Designing an antibody Fv against a Myxococcota MmcQ/YjbR family DNA-binding protein

Target (residues unprefixed): MLAKAREVCLAQPEATEQIAWGEPTWRLGGKLFAQFDDHHHGGEHVSIWLPAPEGAQGALIDAEPEHIWRPPYVGHLGWIAVKLDTDPPWPMVEALVAQAHQLIASKQKPKRVTASRPTTRRRRS

Starting Fv (heavy chain H:, light chain L:, each numbered sequentially): VH: EVQLLESGGRLVQPGGSLTLSCAASGFTFSDSTMSWLRQAPGKGLEWVSGILGKFGYTYYAASVKGRFTISRDNSKNTLYLQMNSLTADDTAVYYCAKSEEDSFYSNFFEYWGQGTLVTVSS VL: DIQMTQSPSTLSASVGDRVNITCRASQSISDYLAWYQQKPGKAPKFLMYKASNLHTGVPSRFSGSGSGTEFTLTISSLQPDDFATYYCQHYLIFFTTFGQGTKVEIK

Structure prediction before any mutation:
């Protein structure tokens, strides 16, 4: 579970790993976009905690109640917990990690770039 | 140019099965989020099922979950919908649709086929 | 499920009129909303995403506004080509729903 979660999170652009309280966290520009939890926070499950867009937490829990939960500590901020020990579809996990990374990226100020412009890729909707 | 062409719609008896196909061209098929939607005669649009970009996550409306299966063959650029246990409520024009290529969470439908009619009647 | 409710269900208008169509979500969807146009016997046509971003080739008389739970599609000066049924759609998550549609008819 951890090895695959690490692989998925580190595949995200400019992602870094930092160990906090014995658990991996994954960050973009120092900001957390994913946190591994293996019962260290009193949870009943092995999970990955991810930020989600405003309003999405409740909708995602309702859509996937077997696999998606409200985490402690950050649940009030709209984060989700994806339970990895419930055998979730890993394509879903990968997509949710990618979305969490994009959400954090959209909140960061653009780097000052003196030589080039960002690519013309359309913004995520 | 993005092109989507549905086929396989026909008259089917209740309880029967049917597979719809959607031939796709003009874009990177395996990276795109694809969906099936439907519209019963004189009614509004209903999303039926989707397959999420290169991740391949498949998901279904509650009304079809367990009866319908979305799939794709990337070597043939073809999207499929296997429909089982059909009822009169499944009678509709079925559309194939493509979402934003570069979006992981963009489930809006930029391009549509012309549709194929499925009629479920005894 | 997030329910999308459009109003009015049917609207009669003349060429040149300003037309407003509203869409209400049962919970906040931020600005994850799309609009579509459909004519009889045709597939839907994509108009805009993110509540207000026009798709390439959509005439500038079409505009969208709103965030949260309430959204509006506006046609500033109705043209003959604009008599159609309009649908809103949320895409806050993978699972998506449409409004029931608003039919714009000639008066």
């Amino acid at each position: 579970m951890l090895a695959k979660a690490r692989e998925v999170c580190l595949a995200q652009p400019e992602a870094t790993e930092q160990i906090a309280w014995g658990e991996p966290t994954w960050r973009l520009g120092g900001k957390l976009f994913a946190q591994f939890d293996d019962h260290h926070h009193g949870g009943e499950h092995v999970s990955i905690w991810l930020p989600a867009p405003e309003g999405a937490q409740g909708a995602l829990i309702d859509a996937e109640p077997e696999h998606i939960w409200r985490p402690p500590y950050v649940g009030h901020l709209g984060w989700i917990a994806v339970k990895l020990d419930t055998d979730p579809p890993w394509p879903m996990v990968e997509a949710l990690v990618a979305q969490a990374h994009q959400l954090i990226a959209s909140k960061q100020k653009p780097k000052r770039v003196t030589a080039s412009r960002p690519t013309t890729r359309r913004r995520r909707s | 140019e993005v092109q989507l062409l549905e086929s396989g719609g026909r008259l089917v008896q209740p309880g029967g099965s049917l597979t719809l196909s959607c031939a796709a061209s003009g874009f990177t098929f395996s990276d795109s989020t694809m969906s099936w939607l439907r519209q019963a005669p004189g009614k509004g649009l209903e999303w039926v099922s989707g397959i999420l970009g290169k991740f391949g996550y498949t998901y279904y409306a509650a009304s079809v979950k367990g009866r319908f299966t979305i799939s794709r063959d990337n070597s043939k650029n073809t999207l499929y919908l296997q429909m089982n246990s059909l009822t009169a409520d499944d009678t509709a024009v079925y559309y194939c649709a493509k979402s934003e290529e570069d979006s992981f969470y963009s489930n809006f439908f930029e391009y549509w086929g012309q549709g194929t009619l499925v009629t479920v009647s005894s | 499920d997030i329910q999308m409710t459009q109003s009015p269900s049917t609207l009669s208008a003349s060429v040149g009129d300003r037309v407003n169509i509203t869409c209400r979500a049962s919970q906040s969807i931020s600005d994850y909303l799309a609009w579509y146009q459909q004519k009889p016997g045709k597939a839907p046509k994509f108009l805009m995403y993110k509540a207000s971003n026009l798709h390439t080739g959509v005439p500038s008389r079409f505009s969208g506004s709103g965030s949260g739970t309430e959204f509006t599609l506006t046609i500033s000066s109705l043209q003959p080509d604009d008599f159609a049924t309009y649908y809103c759609q949320h895409y806050l998550i993978f699972f998506t729903t449409f409004g029931q549609g608003t039919k714009v008819e000639i008066k």

All structures and effects here come from comparing computed predictions, and none is measured.

1. What does H:F104→L do in CDR-H3? Predicted affinity increases. The phenylalanine lies against target residues A98 and Q102, whereas leucine meets A95, L96 and Q99 on the same helix, where its smaller, branched side chain may fit better. As the pose adjusts, H:S103 gains a hydrogen bond to Q99 and H:Y105 reaches P53. This candidate becomes the template, the best design so far and the basis for further replacements.

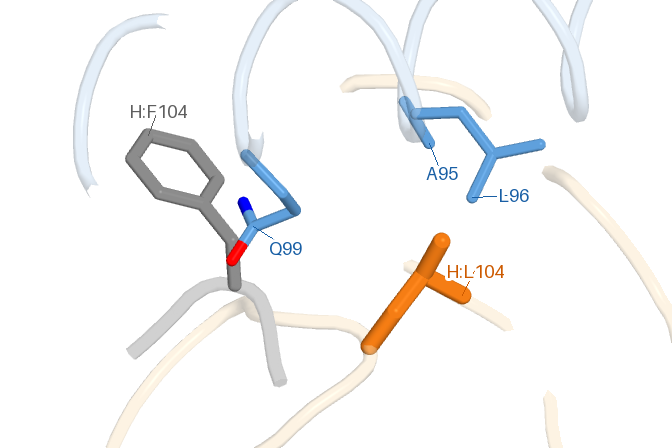
H:F104→L beside A95, L96 and Q99, with the old side chain gray, the new one orange and target residues blue. Only one of the repeated predictions is pictured each time, with dashes for its possible hydrogen bonds; the text goes by what most predictions agree on, which may be fewer bonds.

2. How does H:L52→V fare in CDR-H2? It ranks far worse than the template. Leucine only grazes A95, and valine has no stable target contact. The binder also shifts, separating L:I93 from A56, so the leucine may matter mainly for positioning the loops.

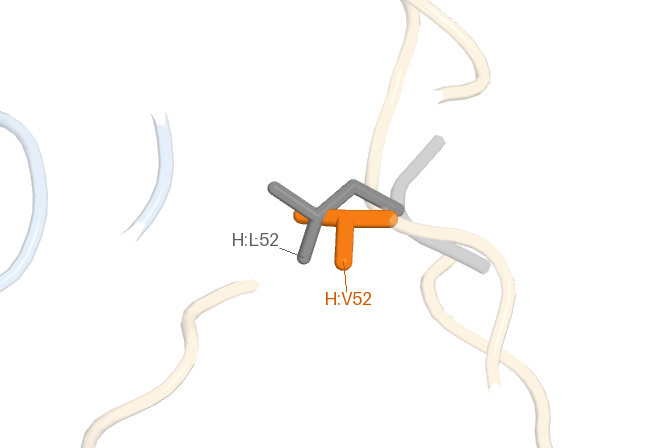
H:L52→V, with no target residue near enough to show.

3. What follows from H:F55→I in CDR-H2? It is predicted to diminish binding. The ring covers E94, A95 and A98; isoleucine exchanges A98 for P91, and nearby H:Y57 loses P89. A flat ring plausibly covers this alanine-rich helix face better than a branched chain does.

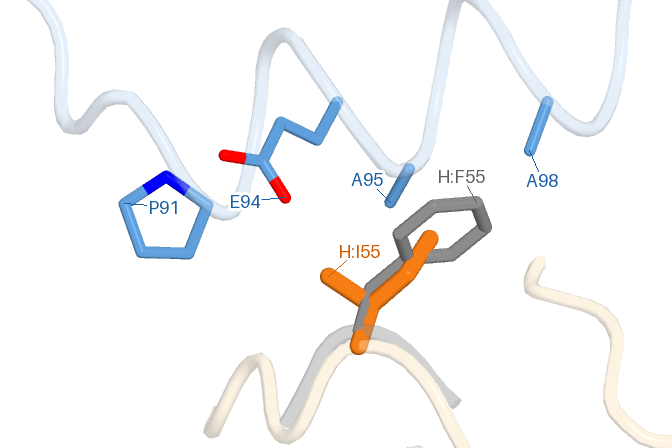
H:F55→I with P91, E94, A95 and A98.

4. What happens with H:Y57→F + H:Y105→H? Predicted affinity decreases sharply. In the template, H:Y57 of CDR-H2 hydrogen-bonds to E64 and rests against P89, P91 and M92, while H:Y105 of CDR-H3 meets P53 and Q99. The candidate cannot be placed reliably on the target. Phenylalanine lacks the hydroxyl and histidine offers a smaller, more polar ring, but their effects cannot be separated.

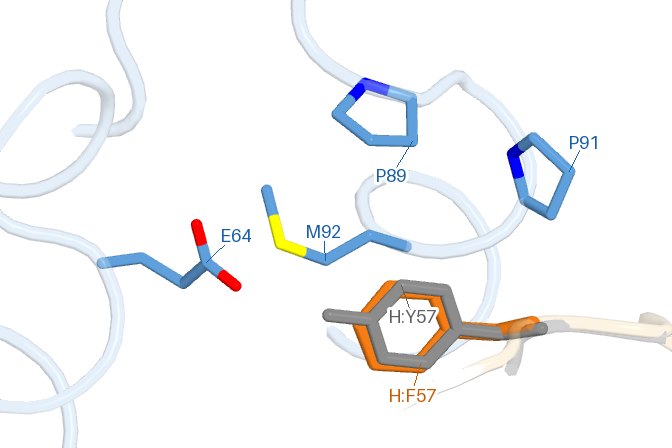
H:Y57→F with E64, P89, P91 and M92.

5. How does CDR-L3 respond to L:L92→V + L:I93→T? The pair is predicted to be very damaging. Leucine's packing against G55 and A56 gives way to glancing contacts, and threonine keeps only A56 of isoleucine's A56, A59 and L60. The shifted pose adds hydrogen bonds from H:K65 to the A63 backbone and from the H:L104 backbone to Q102, but H:Y57 loses P89, H:S103 loses Q99 and H:L104 loses L96. The new bonds apparently cannot make up for the lost contacts.

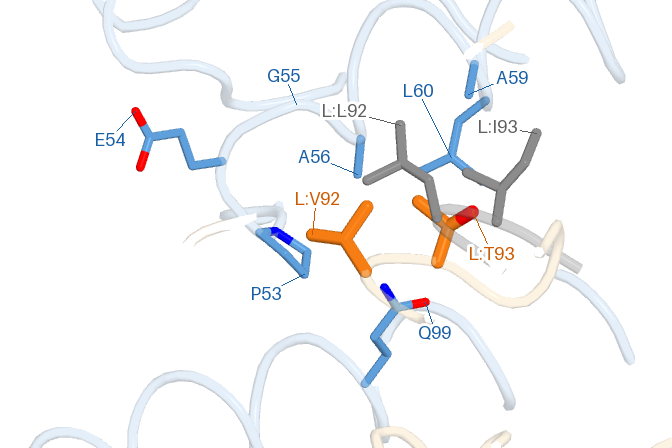
L:L92→V + L:I93→T near G55, A56, A59 and L60.

6. What is the effect of L:F94→I in CDR-L3? It is expected to reduce affinity greatly. Phenylalanine leans on target L60, and with isoleucine no dependable pose emerges. Both are hydrophobic, so the ring's reach or shape probably matters.

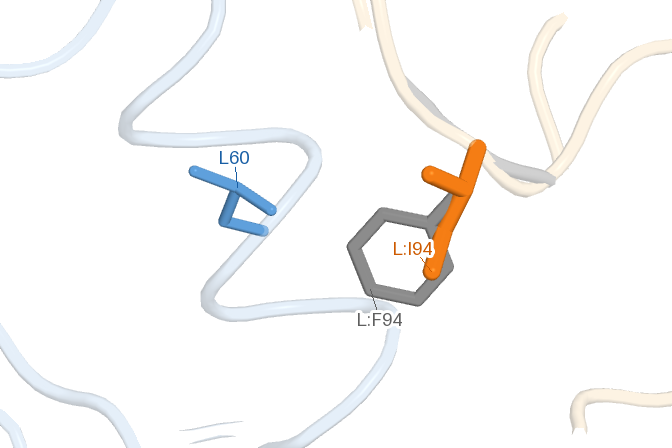
L:F94→I beside target L60.

7. Where does H:Y57→A rank? It ranks much worse, and its placement is uncertain. Alanine removes both the hydroxyl that bonds to E64 and the ring that covers P89, P91 and M92. Made alone, this replacement suggests that the tyrosine anchors the interface.

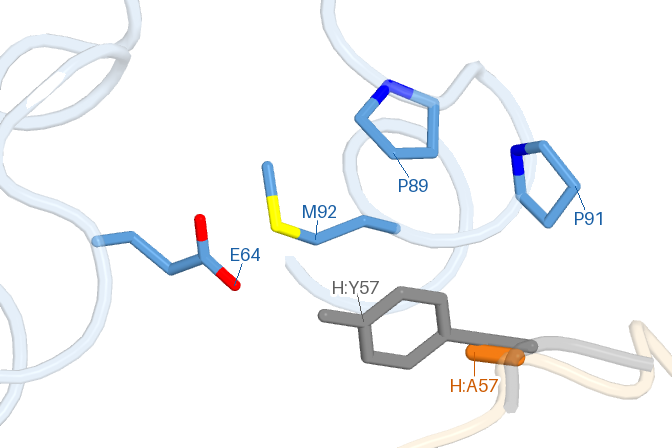
H:Y57→A with E64, P89, P91 and M92.

8. What comes of H:S103→F + H:Y105→T in CDR-H3? Together they are predicted to diminish binding severely. Phenylalanine touches A98 in place of serine's hydrogen bond to Q99, and threonine keeps neither of tyrosine's partners, P53 and Q99. The binder moves, parting H:L104 from L96 and L:F94 from L60. Either replacement could be responsible.

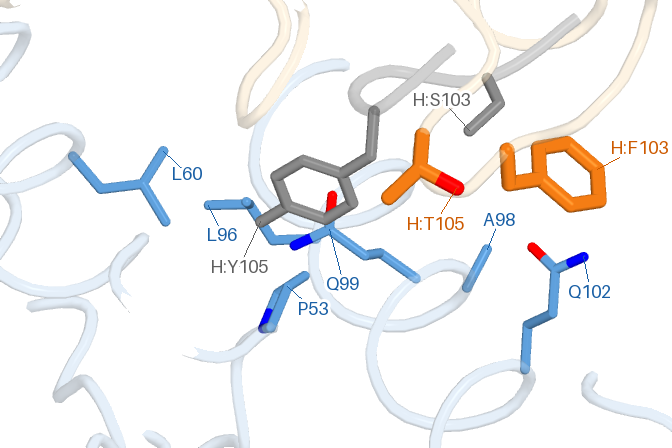
H:S103→F + H:Y105→T near P53, L60, A98 and Q99.

9. How does H:Y57→I + L:F94→E compare with the template? Predicted affinity decreases steeply, and no trustworthy pose is found. The rings facing the P89, P91 and M92 patch and L60 are both gone. A charge beside nonpolar L60 is probably unfavorable, though its share of the loss is unknown.

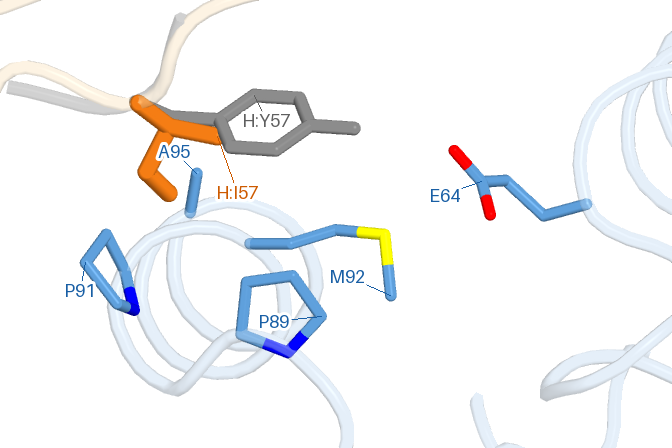
H:Y57→I with E64, P89, P91 and M92.

10. What does H:Y105→T do alone? It is predicted to be damaging. Threonine retains Q99 but loses P53, presumably for lack of reach, and in the altered pose H:S103 bonds to Q102 instead of Q99. The loss is smaller than in candidate 8, suggesting that H:S103→F adds harm there.

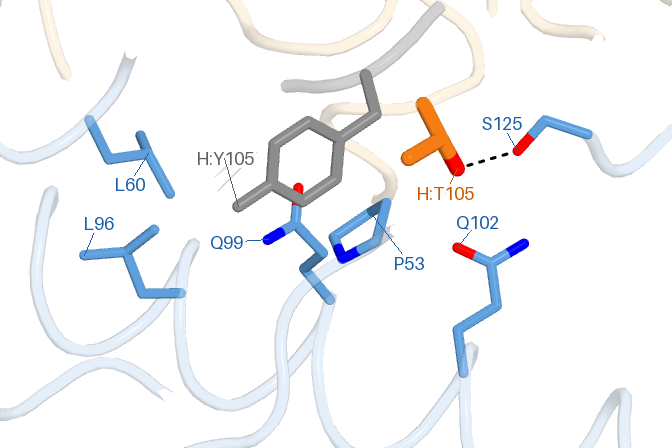
H:Y105→T near P53, L60, Q99 and Q102.

11. What follows from H:S32→Y + H:T33→N in CDR-H1? The pair is predicted to boost binding, and both replacements join the template. Neither position holds a lasting target contact before or after, so direct contacts do not explain the gain. The pose does change, perhaps through an effect on loop shape.

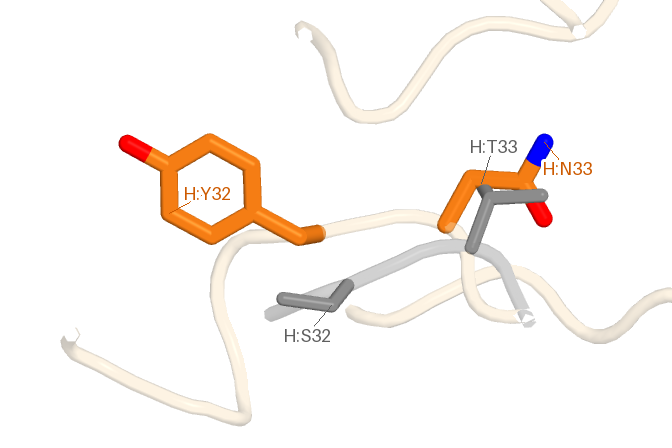
H:S32→Y + H:T33→N, with no target residue near enough to show.

12. How does H:S103→R + H:L104→Y fare? It ranks far worse than the new template. Arginine merely brushes Q102, giving up serine's bond to Q99, and tyrosine meets Q99 and Q102 where leucine meets A95 and L96. In the shifted pose H:Y105 loses its template contact with L60, although L:I2 reaches A59 and L:Q27 bonds to the G55 backbone. The two larger side chains may be too bulky to sit together against the helix.

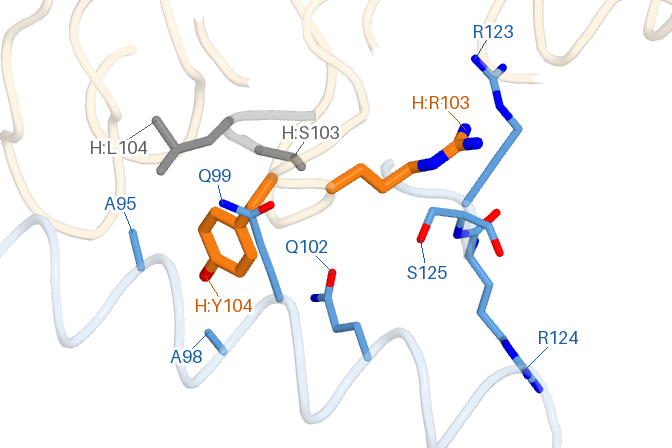
H:S103→R + H:L104→Y near A95, A98, Q99 and Q102.

13. What is the effect of H:Y105→L? It is expected to reduce affinity substantially. Tyrosine spans P53, L60 and Q99, linking two stretches of the target, while leucine touches only the helix side, at Q99, Q102 and L103. H:S103 switches its bond to Q102, H:L104 trades L96 for Q99, and L:Q27 gains a bond to the G55 backbone. As with threonine, the missing bridge is a likely cause.

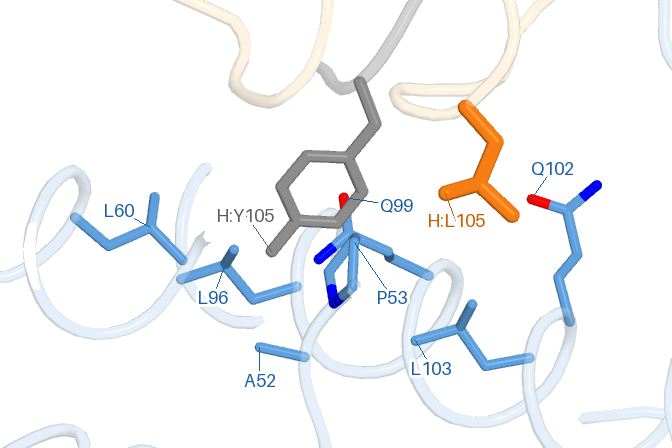
H:Y105→L near P53, L60, Q99, Q102 and L103.

14. What happens with H:Y57→Q + L:F94→V? The combination is predicted to be highly damaging, and its position on the target is unresolved. Glutamine can form hydrogen bonds but has no ring to lay over P89, P91 and M92, and valine has less reach toward L60. This fits the single replacements at both sites.

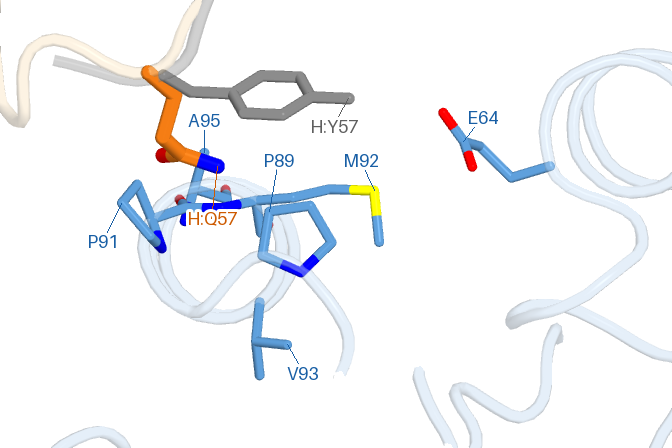
H:Y57→Q with E64, P89, P91 and M92.

15. Where does L:Y49→D + L:I93→L rank? It ranks much worse. In the framework, aspartate forms a salt bridge with R121 in place of tyrosine's contact with R124. In CDR-L3, leucine keeps A59 but loses A56 and L60. With the accompanying shift, H:Y57 leaves P89, H:L104 leaves L96 and L:L92 leaves A56. The salt bridge seems insufficient to offset the lost packing, but neither replacement is tested alone.

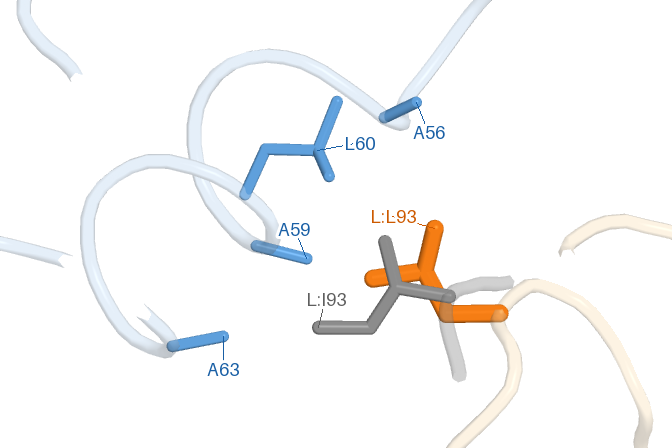
L:I93→L with A56, A59, L60 and A63.

16. What does L:Y32→R do in CDR-L1? It is expected to enhance affinity and enters the template. Tyrosine only skims P53 and E54, and arginine makes no persistent contact in the shifted pose. Longer-range attraction to E54 is conceivable, but the contacts leave the gain unexplained.

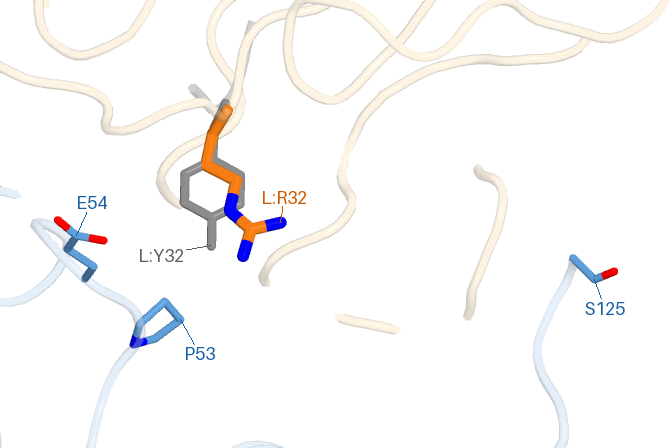
L:Y32→R with P53, E54 and S125.

The best design overall is candidate 16, which carries H:S32→Y + H:T33→N + H:F104→L + L:Y32→R. It ranks far better than the starting Fv, and its interface is predicted with confidence.

Final Fv: VH: EVQLLESGGRLVQPGGSLTLSCAASGFTFSDYNMSWLRQAPGKGLEWVSGILGKFGYTYYAASVKGRFTISRDNSKNTLYLQMNSLTADDTAVYYCAKSEEDSLYSNFFEYWGQGTLVTVSS VL: DIQMTQSPSTLSASVGDRVNITCRASQSISDRLAWYQQKPGKAPKFLMYKASNLHTGVPSRFSGSGSGTEFTLTISSLQPDDFATYYCQHYLIFFTTFGQGTKVEIK

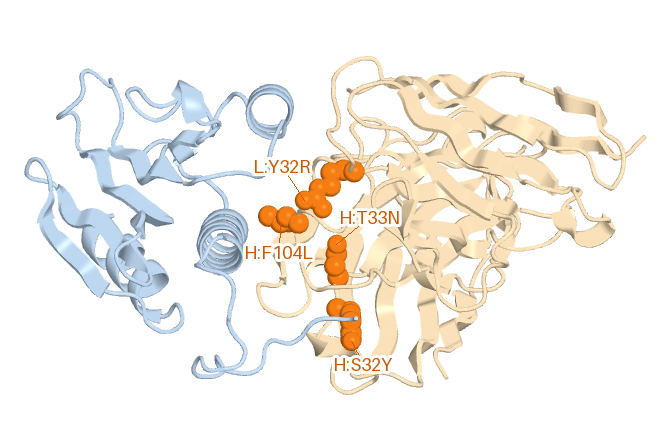
The final complex, with the target pale blue, the binder pale orange and side chains that differ from the start as orange spheres.

The predictions favor close, mostly nonpolar packing across two helices of the target and their adjoining loops. On one side, they favor tyrosine at H:57 over P89, P91 and M92, phenylalanine at H:55 over E94, A95 and A98, and a compact leucine at H:104 against A95 and L96, with a small serine at H:103 bonding to Q99. On the other, the hydrophobic run of L:L92, L:I93, L:F94 and L:F95 covers the face from G55 to E64. Tyrosine at H:105 bridges the two sides. H:E110 adds a salt bridge to R124, though it and L:F95 are never varied.

Around this core, the predictions favor keeping H:L52, pairing H:Y32 with H:N33, and placing arginine at L:32, although these make little or no direct contact. They argue against removing the rings at H:55, H:57, H:105 or L:94, shrinking L:92 and L:93 together, enlarging H:103 and H:104 together, or giving up central packing for new polar contacts at the edge.